User: The target is the chemotaxis protein CheW from Haloarculaceae: MTAAVAGDALPEQVLEFTLGAERYCVGLDDVEEIVTADSVTPLPNTAPAVAGVMDLRGSTTTIIDPSVVLEVPDTHQYQQVVVFDGEDRLGWLVDSVERVSGFRDAAVDTVPDSPYLNGVISDDGQFTIWLDPAAVTSAVDAA

The starting nanobody, numbered sequentially along its chain: QVQLQESGGGLVQPGGSLRLSCAASGTIDINSVMGWYRQAPGKERELVASIIVDGLTYYAESVEGRFTISRDNVKNTLYLQMNSLKPEDTAMYYCRDNGTKSWGQGTQVTVSS

Structure prediction before any mutation:
Amino acid sequence: MTAAVAGDALPEQVLEFTLGAERYCVGLDDVEEIVTADSVTPLPNTAPAVAGVMDLRGSTTTIIDPSVVLEVPDTHQYQQVVVFDGEDRLGWLVDSVERVSGFRDAAVDTVPDSPYLNGVISDDGQFTIWLDPAAVTSAVDAA
Amino acid sequence: QVQLQESGGGLVQPGGSLRLSCAASGTIDINSVMGWYRQAPGKERELVASIIVDGLTYYAESVEGRFTISRDNVKNTLYLQMNSLKPEDTAMYYCRDNGTKSWGQGTQVTVSS
């Protein structure tokens, strides 16, 4: 339940990407870089959502598979890693980065009791699931 | 950290052109999301154009078709070619590198008769 309606403004721009058949987005301001998903080194004995590591900018970046956290059932062909801003810099495997969008006139429906979603954006007959990157990242440790 | 320095602003007549440059002192990752923002007096800073990933750019609706963002990775320089300038484009223009969270100090663009 979203009790703090005034404090959760939709970002002016979002980065849209796919996982399986579904379209997702995150705020563009949270994204540091986007790289090809061809250098992820798997790690044994880690949480199921941890896909491995990459060496980015001379440091090791942990790469997670958000489809595990979000329980996306479809087959995935990961093309990019989206690297997020933060103290514990993380990258997400995504199937495809699609576009950047502004949602000035889009309807946003809140989703009660969803720990990972800020909402669902409806625009031009299309639905995009707006994720909370911090919430998804926190669930990796629980999983 | 990376220091960003914008240049190329100035006073121009409506319909004119300017090319903004953003030079970086230091290494910028070629995969970094970078962009140009602007802020007019009394308004919030807004994203004008961004390079997201190889071959994927974003333009605000107000500038699409008139502005072109590009990056020269050899020179560590981000560009904004601004054509068909309008008085509404008058603003301080800022360069942003998301990868290092760096901002430039800005360059003024004034479009006036």

Advisor: All structures and binding effects here come from computation rather than measurement.

User: The binder's S32, in CDR1, only grazes CheW's E32, E33 and R57. What does S32W do?

Advisor: Predicted binding hardly changes. Tryptophan rests against CheW's E33 and R57, but the binder's D29 stops packing on R57 and its G99 loses a backbone hydrogen bond there. Gains and losses may cancel, and the start remains the working design.

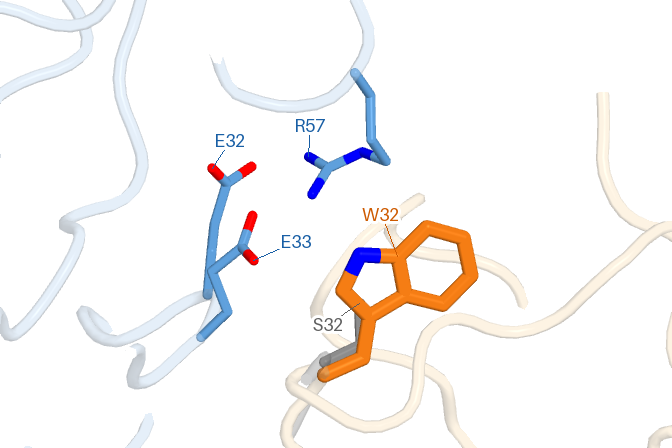
S32W beside CheW's E32, E33 and R57, with the old side chain gray, the new one orange and target residues blue. Here and below, any dashes link polar atoms that lie close in one sampled model; the discussion ignores those that don't recur across predictions.

User: What about I52M? This CDR2 isoleucine sits against CheW's L28 and V100.

Advisor: The variant is predicted to bind far more weakly, with no reliable placement on CheW. Methionine is also hydrophobic, but its longer, unbranched chain may fit this patch poorly.

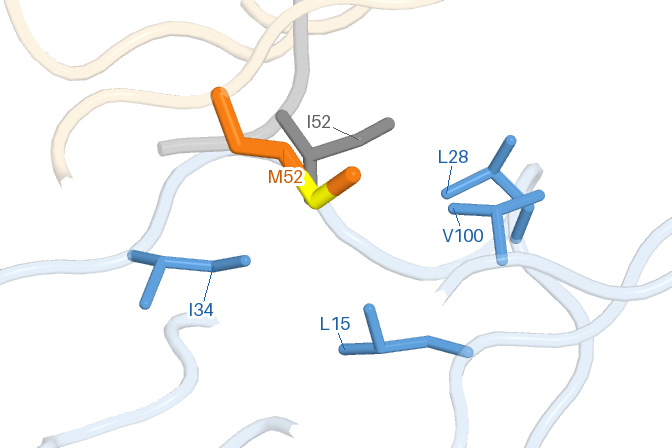
I52M with CheW's L15, L28, I34 and V100.

User: Next door, the binder's V53 touches CheW's I34. How does V53G fare?

Advisor: It is a much poorer predicted binder, and its position becomes uncertain. Glycine removes a hydrophobic contact and can loosen the loop, either of which might matter in this sequence.

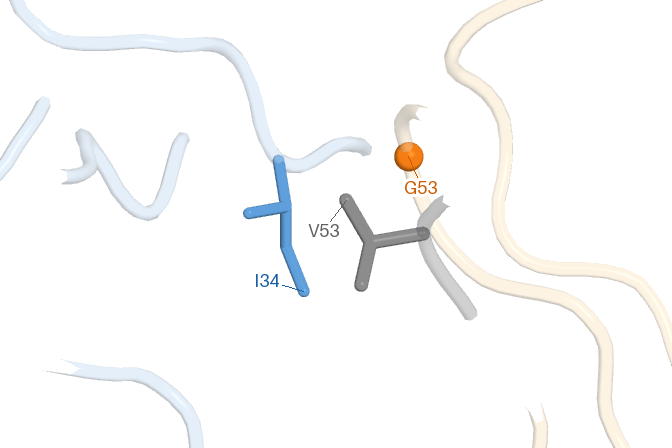
V53G with CheW's I34.

User: V33, in CDR1, lies against CheW's E32, and their backbones share a hydrogen bond. What happens with V33K?

Advisor: Predicted binding is far weaker, with no convincing complex. Lysine might seem a partner for glutamate, but CheW's hydrophobic L28 and V31 are also nearby, and a long side chain may crowd the paired backbones.

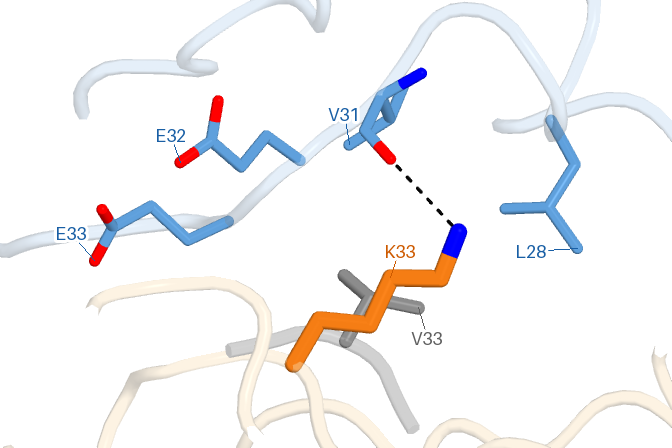
V33K with CheW's L28, V31, E32 and E33.

User: In CDR3, N98 hydrogen-bonds to the backbone of CheW's V31 and touches its E32. And N98F?

Advisor: This variant is predicted to bind much more weakly and has no dependable fit. Phenylalanine cannot replace the amide's hydrogen bond, which probably helps anchor the loop.

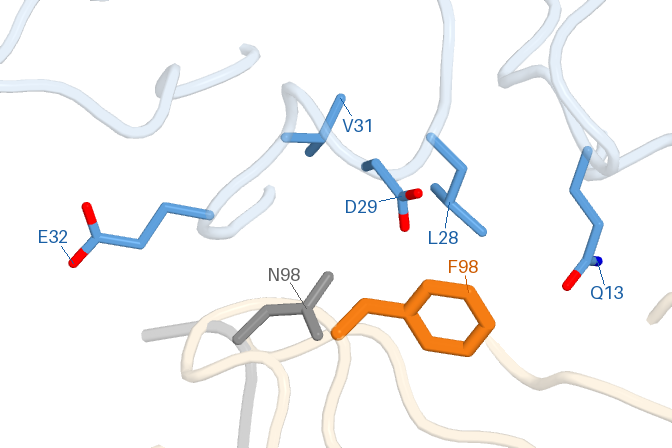
N98F with CheW's Q13, L28, D29, V31 and E32.

User: What does V53W do to the valine's contact with CheW's I34?

Advisor: Predicted binding stays about level. Tryptophan keeps I34 and reaches CheW's Q80. The binder's Y58 gains a hydrogen bond to CheW's Q13, while its G99 loses the one to R57. There seems to be room for bulk, but little reward.

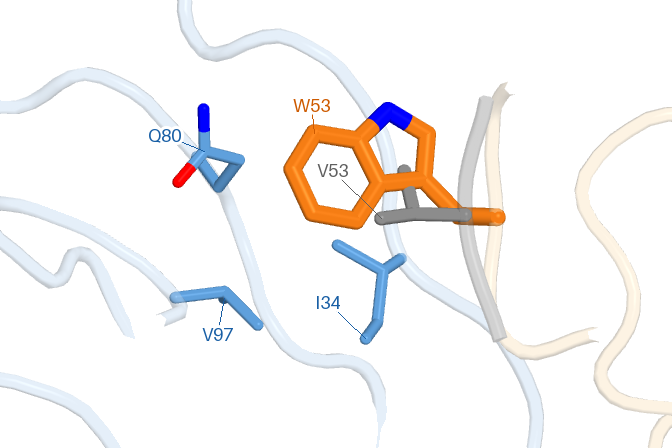
V53W with CheW's I34, Q80 and V97.

User: N31, in CDR1, bonds backbone to backbone with CheW's I34 and leans on its V35. How about N31T?

Advisor: It is a comparable predicted binder. Threonine trades those contacts for a hydrogen bond to CheW's E33, and the binder's R96 forms a salt bridge with CheW's D29. Meanwhile, CDR3 loses packing and a salt bridge at CheW's E32, plus the bond to R57. The rearrangement apparently evens out.

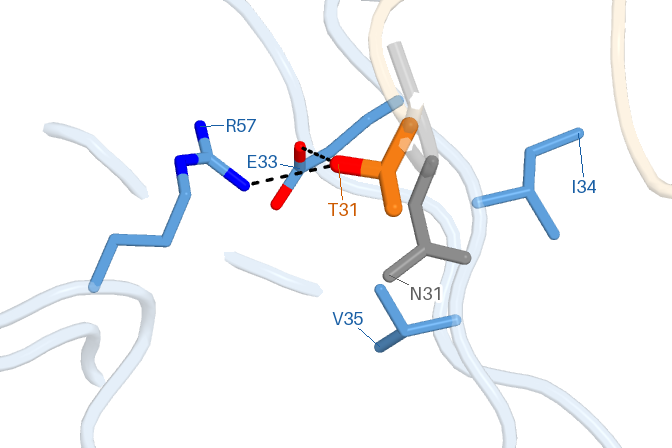
N31T with CheW's E33, I34, V35 and R57.

User: And V33W, replacing the valine paired with CheW's E32?

Advisor: The variant is a far poorer predicted binder, lacking a credible docked position. Both lysine and tryptophan fare badly here, suggesting that space is tight.

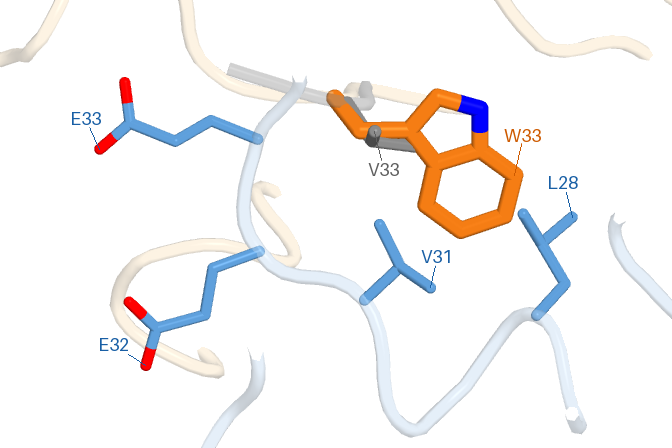
V33W laid onto the working design's pose, with CheW's L28, V31, E32 and E33.

User: Y58, in CDR2, rests on CheW's Q13 and V100. What comes of Y58F?

Advisor: It is predicted to bind more weakly. The ring still touches both residues, so the contacts do not explain the drop. The missing hydroxyl may offer a useful polar interaction.

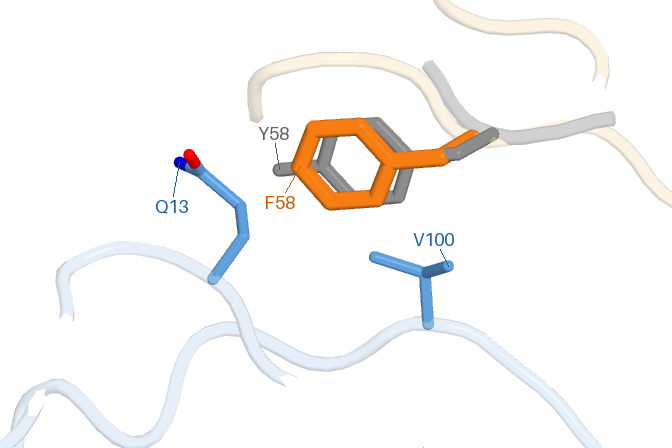
Y58F with CheW's Q13 and V100.

User: The binder's D29, in CDR1, packs and forms a salt bridge with CheW's R57, close to its negatively charged E33. What does D29S do?

Advisor: This variant is predicted to bind more tightly and becomes the working design. Serine still touches R57 and now hydrogen-bonds to E33. Replacing repulsion with a hydrogen bond probably outweighs losing the salt bridge.

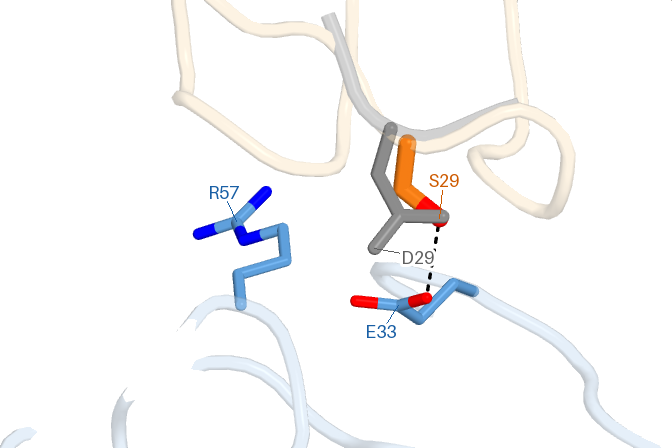
D29S with CheW's E33 and R57.

User: On that background, what about N31A, at the asparagine contacting CheW's I34 and V35?

Advisor: Predicted binding becomes much weaker, and no clear arrangement emerges. Alanine could still make the backbone bond, so the side chain seems to matter. Threonine's earlier tolerance suggests a need for polarity or a little more size, though the backgrounds differ.

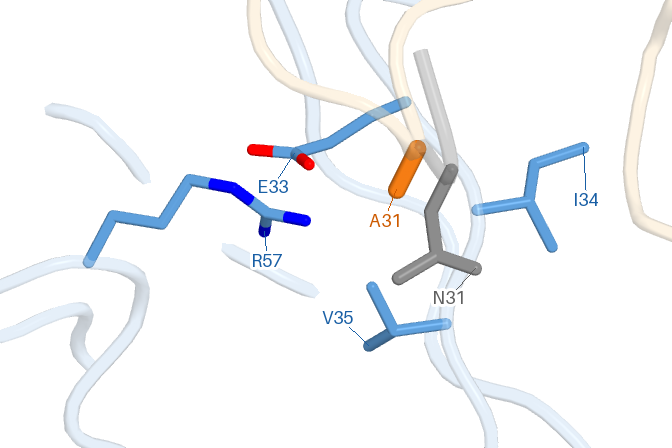
N31A with CheW's E33, I34, V35 and R57.

User: L56, in CDR2, lies against CheW's R99. How does L56F compare?

Advisor: It is a much poorer predicted binder, with no trustworthy placement. Aromatic rings can stack on arginine, but this one may be too broad or rigid for the site.

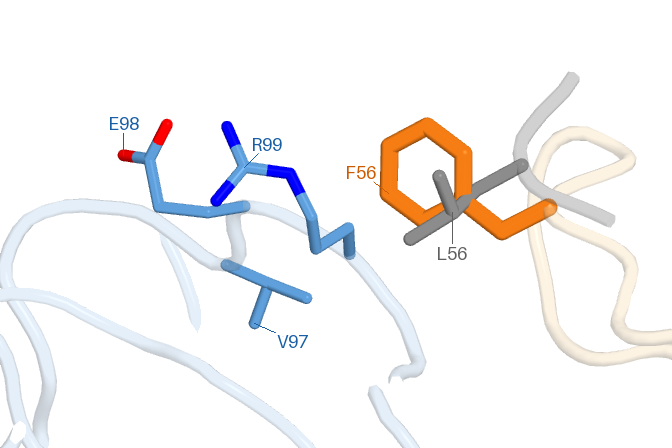
L56F with CheW's V97, E98 and R99.

User: What happens with I52V, where isoleucine meets CheW's L28 and V100?

Advisor: The variant is predicted to bind far more tightly, so the working design is now D29S+I52V. Valine keeps both contacts and adds CheW's I34. The binder's N31 now packs on I34 too, and its V33 on CheW's L28 and V31, although its K101 stops packing on D85. The shorter branched side chain may let the surfaces settle closer, which also fits methionine's result.

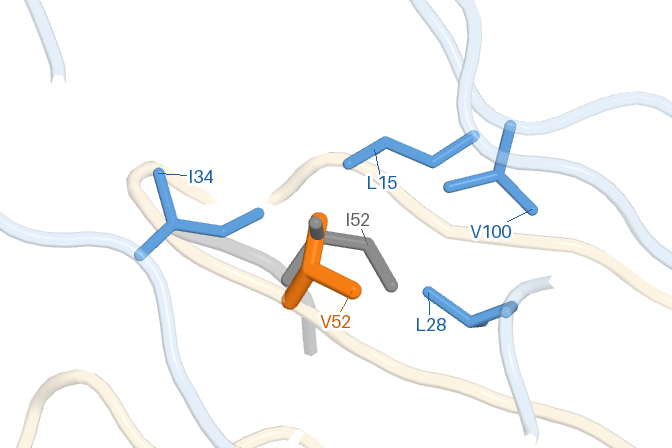
I52V with CheW's L15, L28, I34 and V100.

User: The binder's V53 still touches CheW's I34. What does V53G do in this working design?

Advisor: Here it gives a better predicted binder and is carried forward. Glycine makes no lasting contact, and the binder's L56 settles against CheW's R99. Packing is lost between binder N31 and target I34, binder V33 and target E32, and binder V52 and target L28, so the contacts do not readily explain the gain.

The same substitution was very damaging in the starting sequence. Perhaps V52 now covers I34, freeing position 53 to relax the loop, but D29S also separates the two backgrounds.

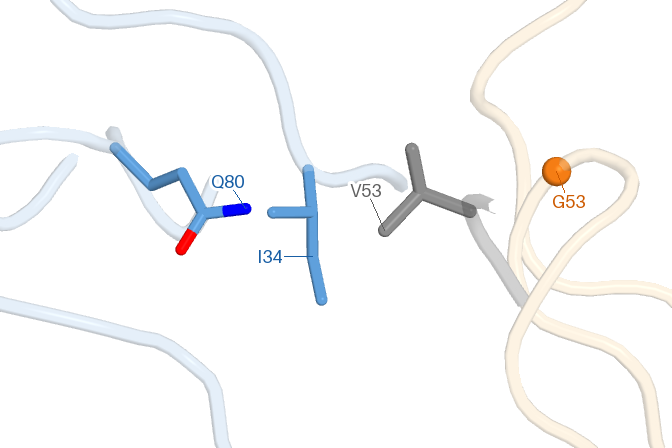
V53G with CheW's I34 and Q80.

User: And L56I, at the leucine resting on CheW's R99?

Advisor: Predicted binding is essentially unchanged, so leucine stays. Isoleucine keeps R99 and adds CheW's V100, while the binder's Y37 hydrogen-bonds to CheW's Q13. An aliphatic side chain of this size seems sufficient.

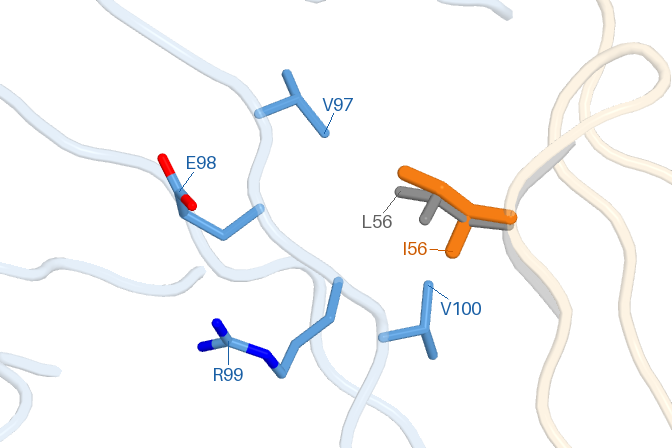
L56I with CheW's V97, E98, R99 and V100.

User: The binder's N98 now hydrogen-bonds to the backbone of CheW's L28 and V31. How does N98T fare?

Advisor: It is predicted to bind far more weakly, without a well-defined complex. Threonine is polar, but probably lacks the reach and geometry for those bonds. Together with phenylalanine's result, this points to the amide itself.

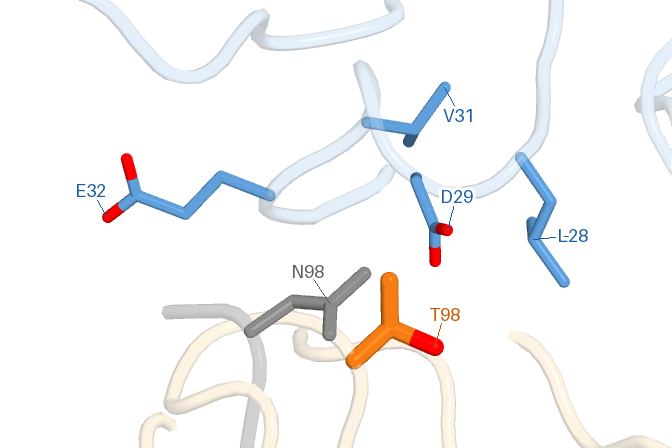
N98T with CheW's L28, D29, V31 and E32.

User: Y59, in CDR2, uses its backbone to hydrogen-bond with CheW's R104. What about Y59E?

Advisor: It is neither a better nor a poorer predicted binder, and tyrosine stays. The backbone bond persists, presumably because it needs no particular side chain. Glutamate adds no salt bridge, and the binder's Y58 loses a hydrogen bond to the backbone of CheW's E12.

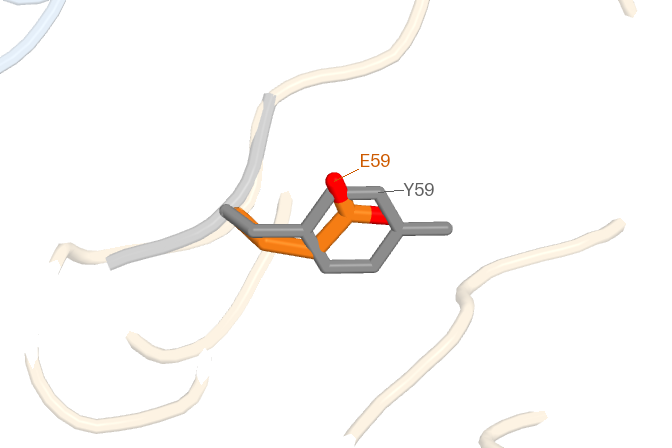
Y59E, with no target residue close enough to be drawn.

User: G99, in CDR3, just brushes CheW's E32. What does G99A change?

Advisor: Predicted binding is much the same, and glycine is kept. The new methyl group touches E32, while the binder's S29 slips off CheW's R57, probably an even exchange.

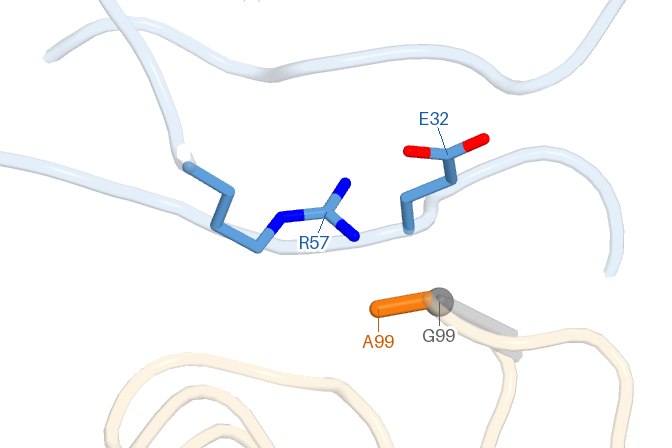
G99A with CheW's E32 and R57.

User: Which design comes out best, and what does this target want?

Advisor: D29S+I52V+V53G is a far better predicted binder than the start, with a confidently modelled interface. Its sequence is: QVQLQESGGGLVQPGGSLRLSCAASGTISINSVMGWYRQAPGKERELVASIVGDGLTYYAESVEGRFTISRDNVKNTLYLQMNSLKPEDTAMYYCRDNGTKSWGQGTQVTVSS

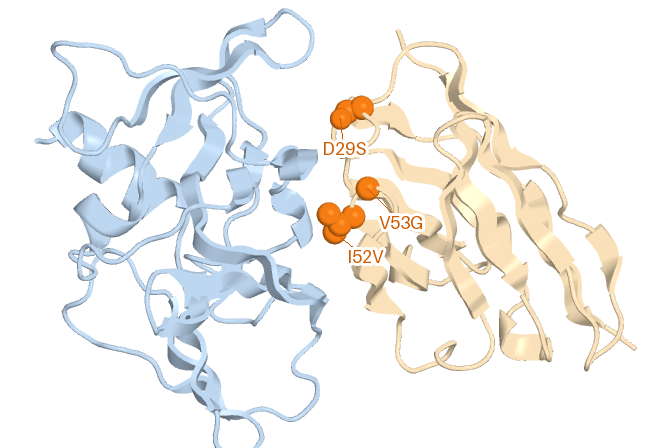
The final complex, with CheW pale blue, the binder pale orange and the substituted positions as orange spheres.

The predictions favor a binder whose N31 and V33 pair backbones with CheW's strand at I34 and E32. Binder position 31 suits asparagine, with threonine tolerated in the starting sequence. Position 29 prefers neutral serine to aspartate beside CheW's E33.

The hydrophobic patch around CheW's L28, V31 and I34 favors compact valines at binder positions 33 and 52. Glycine at 53 helps only in the background carrying D29S+I52V, and leucine or isoleucine suits 56, against CheW's R99.

Polar contacts complete the modelled interface. The binder's N98 bonds to the backbone of CheW's L28 and V31. Its Y58 lies across CheW's Q13 and V100 to G102, hydrogen-bonding to R104 and the backbone of E12. Its S50 bonds to CheW's Q13, and its framework E64 forms a salt bridge with R104, though neither position was varied.

The predictions argue against long or bulky side chains at binder positions 33 and 52, phenylalanine at 56, alanine at 31, and removing the hydroxyl at 58 or the amide at 98. The extra contacts made by substitutions at 32 and 99 bring no predicted gain.